Student: A histidine flanked by others of its kind is the most striking residue at this site, on a DinB family protein from Mucilaginibacter.

The target sequence is: MENATFINNQTEARSALKAEFEHTASSLLTTLAGFKPEQINTEITANSWTAGQVAEHLFKSAVGIPPLFAGNTEPAQRDPAEKKQTLRDIFLDFNARYKAAPNIVPSNGPHKKAEVIAALEAVIPQIKEIINTQDLFALCTDVDVPMLGKMTRLEWLYLVCYHTQRHIHQLENIRQAL

The starting design, a 67-residue minibinder, is: QDDEDDEEELNRLLEDFFDEFDRQKEKAQALYRKNGGTALGVFFFLEELANLIYRFMKKQFRRRRRR

Folding the sequences together gives this model.
């Protein structure tokens, strides 16, 4: 055995990603369920996002995955998980703070807890179906991520996981400050 | 001087980064116009990534320079 570090078995990659996504989605929904309906719109500090706004942002981001994956692809000429660790390091550095750019600021609300949860529950199965059925090693060629380049479907889906985990951390901070 | 050279290099990297980011936003919008929608989801990822990558680059660049 060459002791290769590449992910070269798509069945194993699919299983690992599925476990990561299902855990992430379950944690998101559990965390949101822990807010009382009136708490969904509580602003902890001036100009910070509410829990409802975080949920809206996650939904708006996730609905971009199916149309991106319906686009052009080609076989990857590299480890299909090459960028996974960098994505994790970027999103899970919770000491990095920034204000959202104006064009991604969620609506002012008010949000309804049942509606934001239902929106997420509608998109989660679409992502699960993609994980179960698509060629995860395919390189998505329609978008270059600056500094990272073109990413495989596997890498885009790990991006979804880590982006969501960053916002779960944000939701937990909001809940603790209530 | 090393702080000045580091900051100058970082500023050049950031200019190139944001120029490329604008190009990719235009491509994403074209993709979603073709499919009858707006360029929402991927656009949101790209905007949030721009800020996080900026901070990641600053942190990694300064960490190496301290050694």

How should I read the outcomes?

Tutor: Every structure and outcome here is a computer's prediction of the interface, with no experiment behind it. Each design mutates the best binder so far, called the reference.

Student: What do F44Y and E48I do in the binder's second helix?

Tutor: The starting design has no reliable placement on the target, so the old contacts are unknown. The pair is expected to reduce affinity. The new design's placement is also uncertain, which leaves no structural explanation.

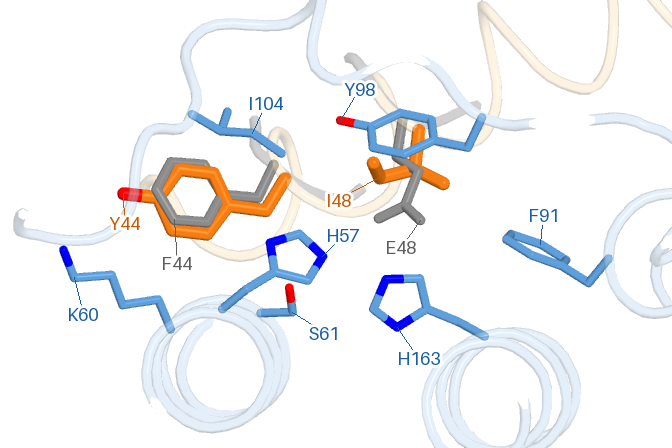
Binder mutations E48I and F44Y, with old side chains gray, new ones orange, and target residues including H57, K60 and Y98 blue. Each close-up shows one of several predicted models, with close polar atoms joined by dashes; only those that persist from model to model count as bonds in the text.

Student: And L52V, a smaller side chain in the same helix?

Tutor: Computed binding goes down. Valine suits helices less well than leucine, but without dependable contacts the cause stays open.

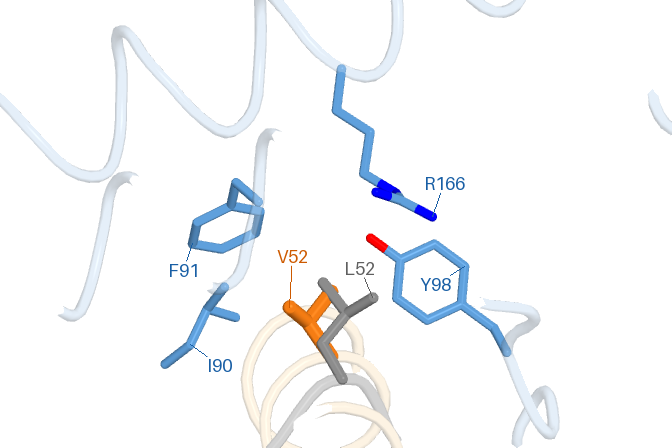
Binder L52V with target I90, F91, Y98 and R166.

Student: What about F17Y and F21H in the first helix, L40F in the loop and E47I in the second helix?

Tutor: That design comes out behind in the prediction, with no settled position to show why.

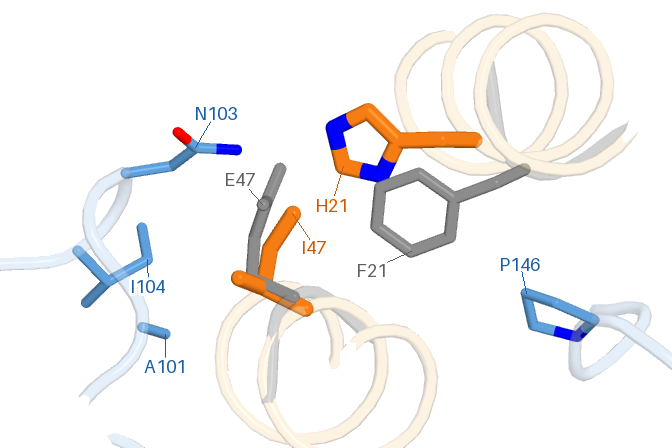
Binder E47I and F21H with target A101, N103, I104 and P146.

Student: Suppose the second helix takes F43D, F44A, E48S and F56Y.

Tutor: Predicted affinity hardly changes, despite the loss of two aromatic rings. Placement remains uncertain, and the start is still the reference.

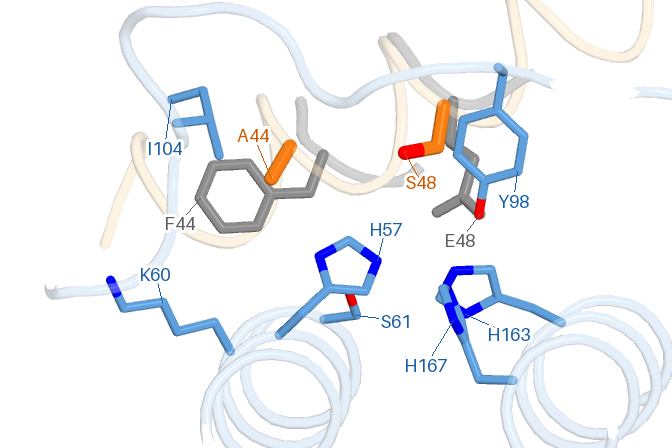
Binder E48S and F44A with target H57, K60, Y98 and H163.

Student: How do Q24N, L31I, F45Q and L52D fare, spread over both helices?

Tutor: Predicted affinity decreases. Two hydrophobic side chains become polar, but no trustworthy contacts connect that to the result.

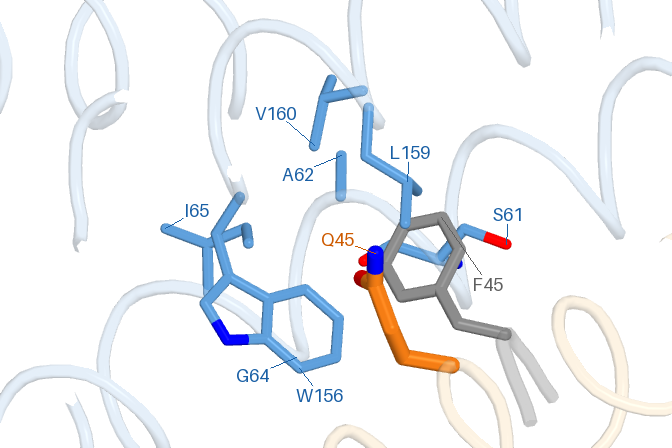
Binder F45Q with target S61, I65, W156 and L159.

Student: What of F44K, L46V, L49M and L52A, all in the second helix?

Tutor: Together they are expected to reduce affinity. The structure is too uncertain to single one out.

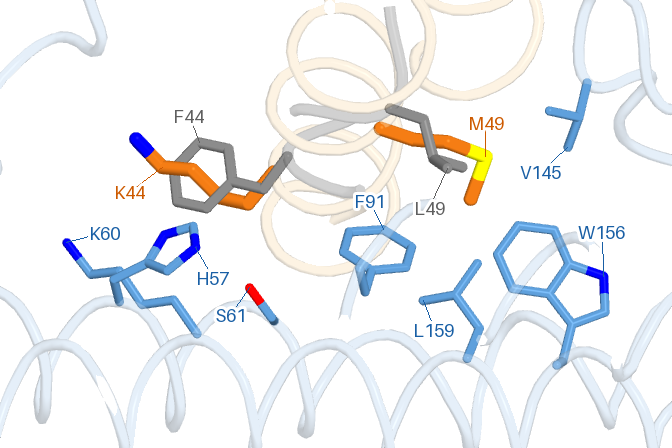
Binder L49M and F44K with target K60, F91, W156 and L159.

Student: And E48N with F56L?

Tutor: This removes a charge and a ring, and computed binding goes down, again without interpretable contacts.

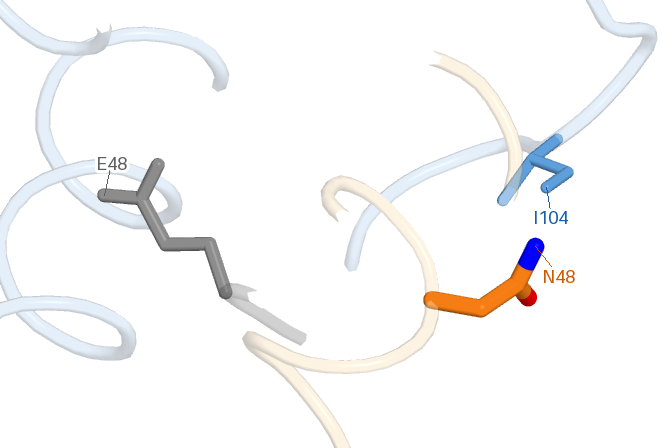
Binder E48N with target I104, the old binder overlaid on the new pose.

Student: What happens when Q24K and L52D add a charge to each helix?

Tutor: The design comes out behind in the prediction, and its position is unresolved. None of the mutations so far is carried forward.

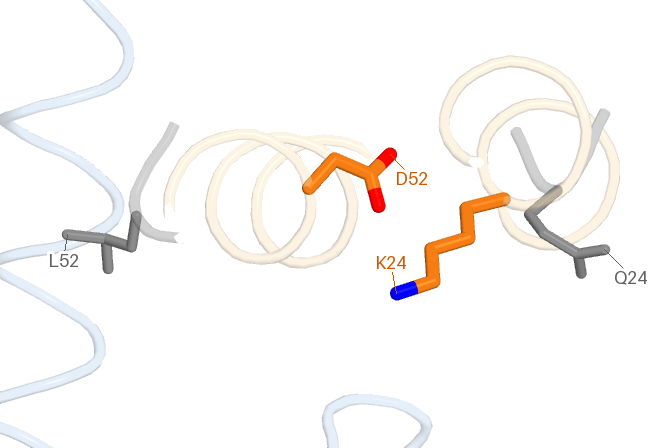
Binder L52D and Q24K, the old binder overlaid on the new pose, with no target residue near enough to draw.

Student: What about Y32F in the loop and I53M in the second helix?

Tutor: Neither old residue has known contacts. Predicted affinity increases, and this becomes the reference. The binder now has a definite position, with F32 against target L68 and M53 against target I90 and M147. Dropping a hydroxyl and adding a flexible methionine plausibly suit these hydrophobic patches, though neither mutation can take the credit alone.

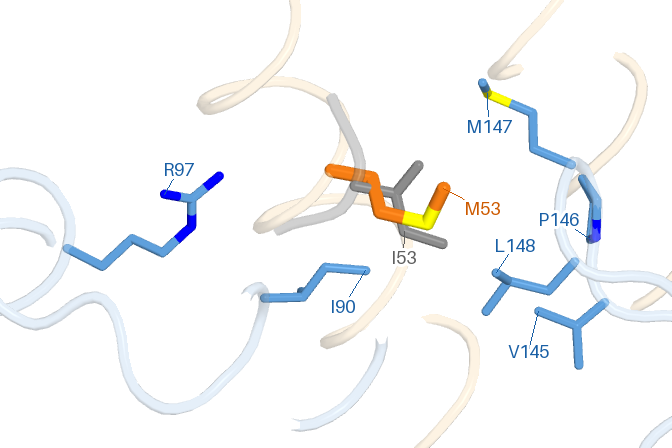
Binder I53M with target I90, P146, M147 and L148.

Student: What does reversing a charge with E20R do?

Tutor: E20, in the first helix, rests on target P146. Computed binding stays about level, so the reference keeps glutamate. Arginine touches the same proline, suggesting that charge matters little to this contact.

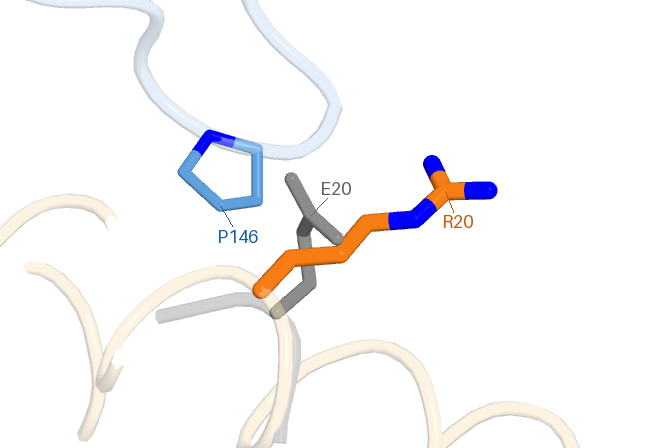
Binder E20R with target P146.

Student: And F44I by itself?

Tutor: F44 lies against target H57, K60, S61 and I104. The mutation is expected to enhance affinity and is kept. Isoleucine leaves H57 but holds the others. Elsewhere, binder F18, L40 and E47 reach target K99, I104 and P102 respectively, while binder V42 leaves target G64. A more compact hydrophobic side chain may let the helix settle better.

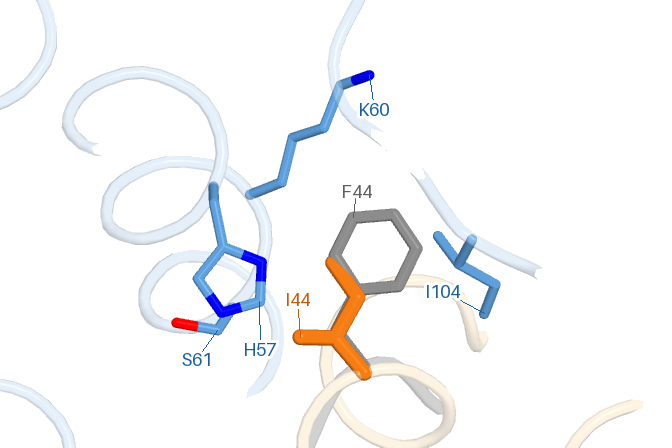
Binder F44I with target H57, K60, S61 and I104.

Student: How about V42I, early in the second helix?

Tutor: V42 touches target L68. Predicted affinity is essentially unchanged, and the reference stands. The extra carbon also reaches target G64, apparently to little effect.

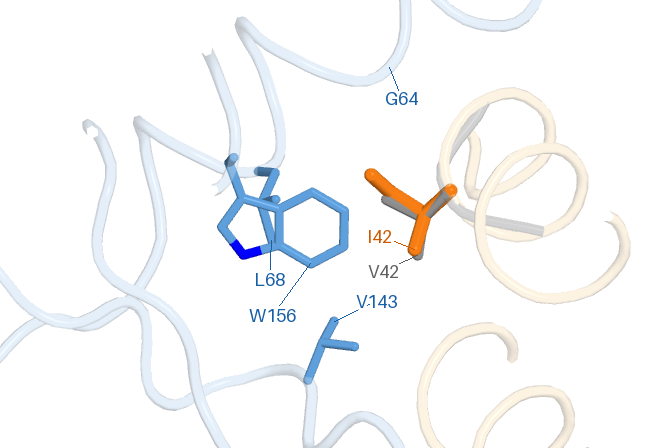
Binder V42I with target G64, L68, V143 and W156.

Student: What follows from T38G and F56Y?

Tutor: T38, in the loop, has no consistent partner, while F56 sits on target I90. Computed binding goes down, so the pair is dropped. G38 grazes target V63, G64 and P67, and Y56 loses its hold on I90. Binder V42 regains target G64, but binder F18 and L40 lose contacts. A hydroxyl may be unwelcome beside I90, although the glycine's effect cannot be separated out.

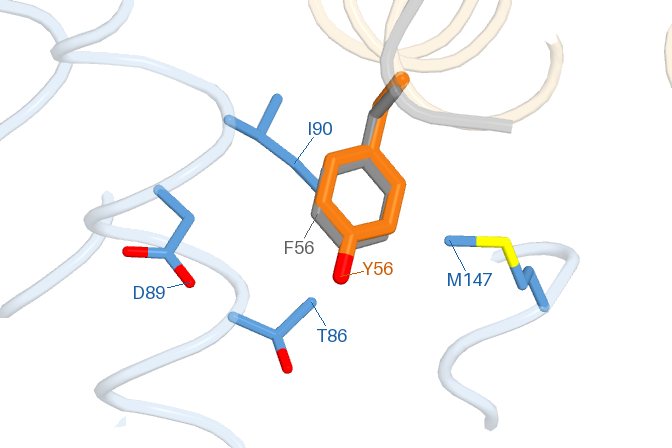
Binder F56Y with target T86, D89, I90 and M147.

Student: Take F17V, V42I, F45L and R55H together.

Tutor: F17 touches target P146 and M147, V42 touches target L68, and R55 touches target A96. F45 nestles among target S61, I65, W156, L159, V160 and H163. The design comes out ahead in the prediction and becomes the reference.

V17 keeps M147, I42 adds target G64, and L45 keeps S61, L159 and H163. H55 stays on A96 and hydrogen bonds to the backbone of target R97. Binder E48 now presses against target H167, while contacts with target K99 and N103 disappear. Less bulk and the new hydrogen bond may improve the fit. V42I alone makes little difference, so the others probably contribute.

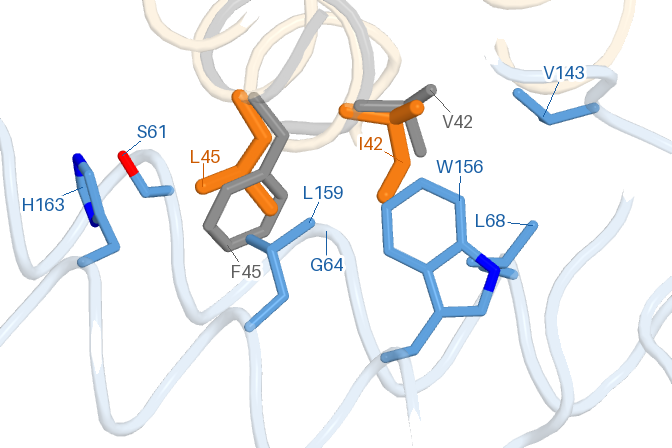
Binder F45L and V42I with target S61, G64, L68, L159 and H163.

Student: What about E20D, L31P, F43L and E48K?

Tutor: E20, L31 and F43 lie against target P146, D142 and I104 respectively, and E48 hydrogen bonds to target H57, H163 and H167. Predicted affinity decreases sharply, and the reference stays.

D20 and P31 keep their partners, while L43 only brushes I104. K48 hydrogen bonds to target H57, Y98 and H167, but no longer to H163. A positive lysine probably suits the histidine cluster less well than a carboxylate, and proline may disturb the end of the first helix. Either could contribute to the drop.

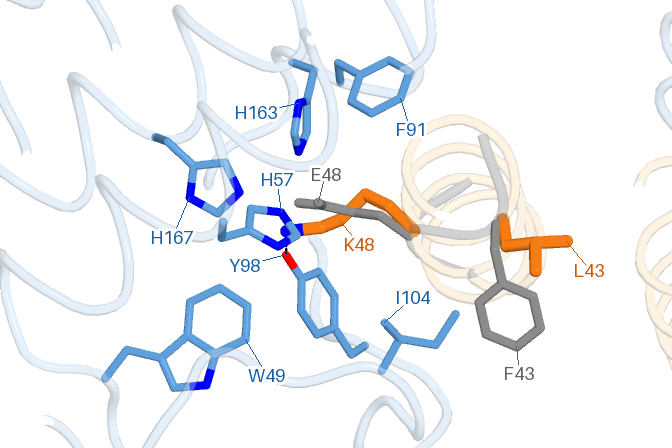
Binder E48K and F43L with target H57, Y98, I104, H163 and H167.

Student: And L10F, L31R, T38G and F43E?

Tutor: L10, in the first helix, has no lasting contact. L31 touches target D142, T38 skims target V63 and P67, and F43 rests on target I104. Computed binding goes up, and all four are carried forward.

R31 forms a salt bridge with D142, an appealing explanation because a positive side chain now faces that acid, though it is not tested alone. F10 still has no steady partner, and G38 and E43 make only glancing contact. Binder F32 and N35 reach target D142 and P67 respectively, and binder E47 hydrogen bonds to the backbone of target N103. T38G has now appeared in both a loss and a gain, so its own effect is unclear.

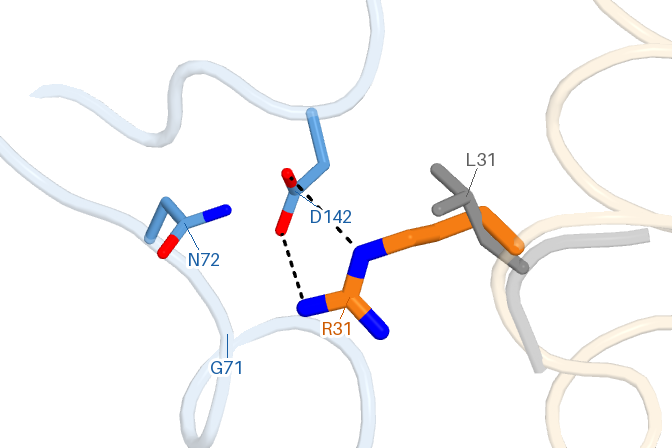
Binder L31R with target G71, N72 and D142.

Student: What do L40N and N51P do?

Tutor: L40, in the loop, lightly touches target K60 and I104, and N51, in the second helix, lies on target Y98. The pair is expected to enhance affinity and is kept. N40 has no stable contact, while P51 stays on Y98. Binder F32 and I42 gain target V143, as the binder gives up contacts from F32 to target D142, N35 to target P67 and I44 to target S61.

Proline usually strains a helix, but its ring may sit well against tyrosine, and asparagine may suit an exposed loop. The contacts do not settle the reason.

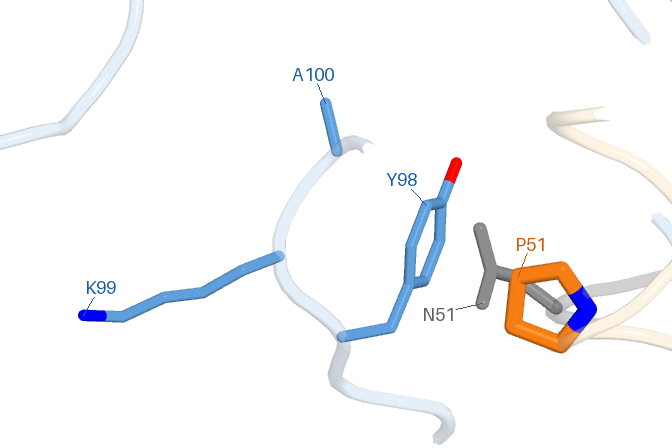
Binder N51P with target Y98, K99 and A100.

Student: Which design is best overall?

Tutor: That one, which comes out far ahead of the start in the prediction and has a confidently modelled interface. It carries L10F, F17V, L31R, Y32F, T38G, L40N, V42I, F43E, F44I, F45L, N51P, I53M and R55H.

Its sequence is: QDDEDDEEEFNRLLEDVFDEFDRQKEKAQARFRKNGGGANGIEILLEELAPLMYHFMKKQFRRRRRR

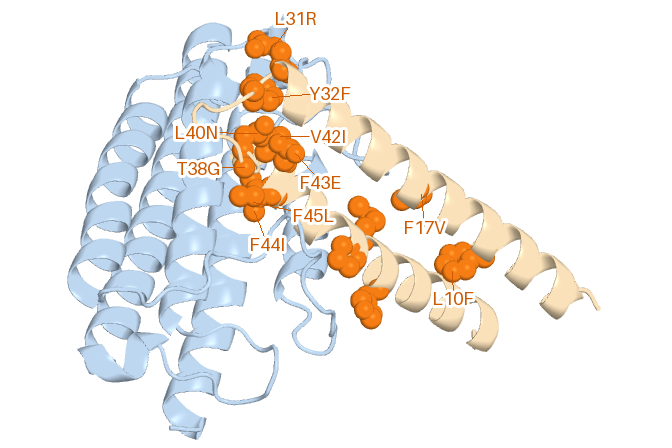
The final complex, with the target pale blue, the binder pale orange and side chains that differ from the start as orange spheres.

Student: So what does this target want from a binder?

Tutor: The predictions favor a largely hydrophobic second helix surrounding a glutamate, E48, which hydrogen bonds to target H57, Y98, H163 and H167. Medium aliphatic side chains suit the stretch before it: I42 on target L68 and V143, I44 on target K60 and I104, and L45 on target L159 and H163. Beyond it, binder L49, P51 and L52 cover target F91 and Y98, while binder M53 and F56 meet the patch around target I90.

Around that core, they favor nonpolar V17 and F21 at target M147 and P146, and F32 at target L68. The polar partners are a positive R31 facing target D142, H55 bonding to the backbone of target R97, and a positive K59 facing target D93.

The predictions argue against lysine at binder position 48 combined with proline at 31, and more tentatively against tyrosine at 56 or replacing leucine at 52. Most of these preferences come from grouped mutations or final contacts. The one gain in predicted affinity traced to a single mutation is at binder position 44, where isoleucine is favored over the bulkier phenylalanine.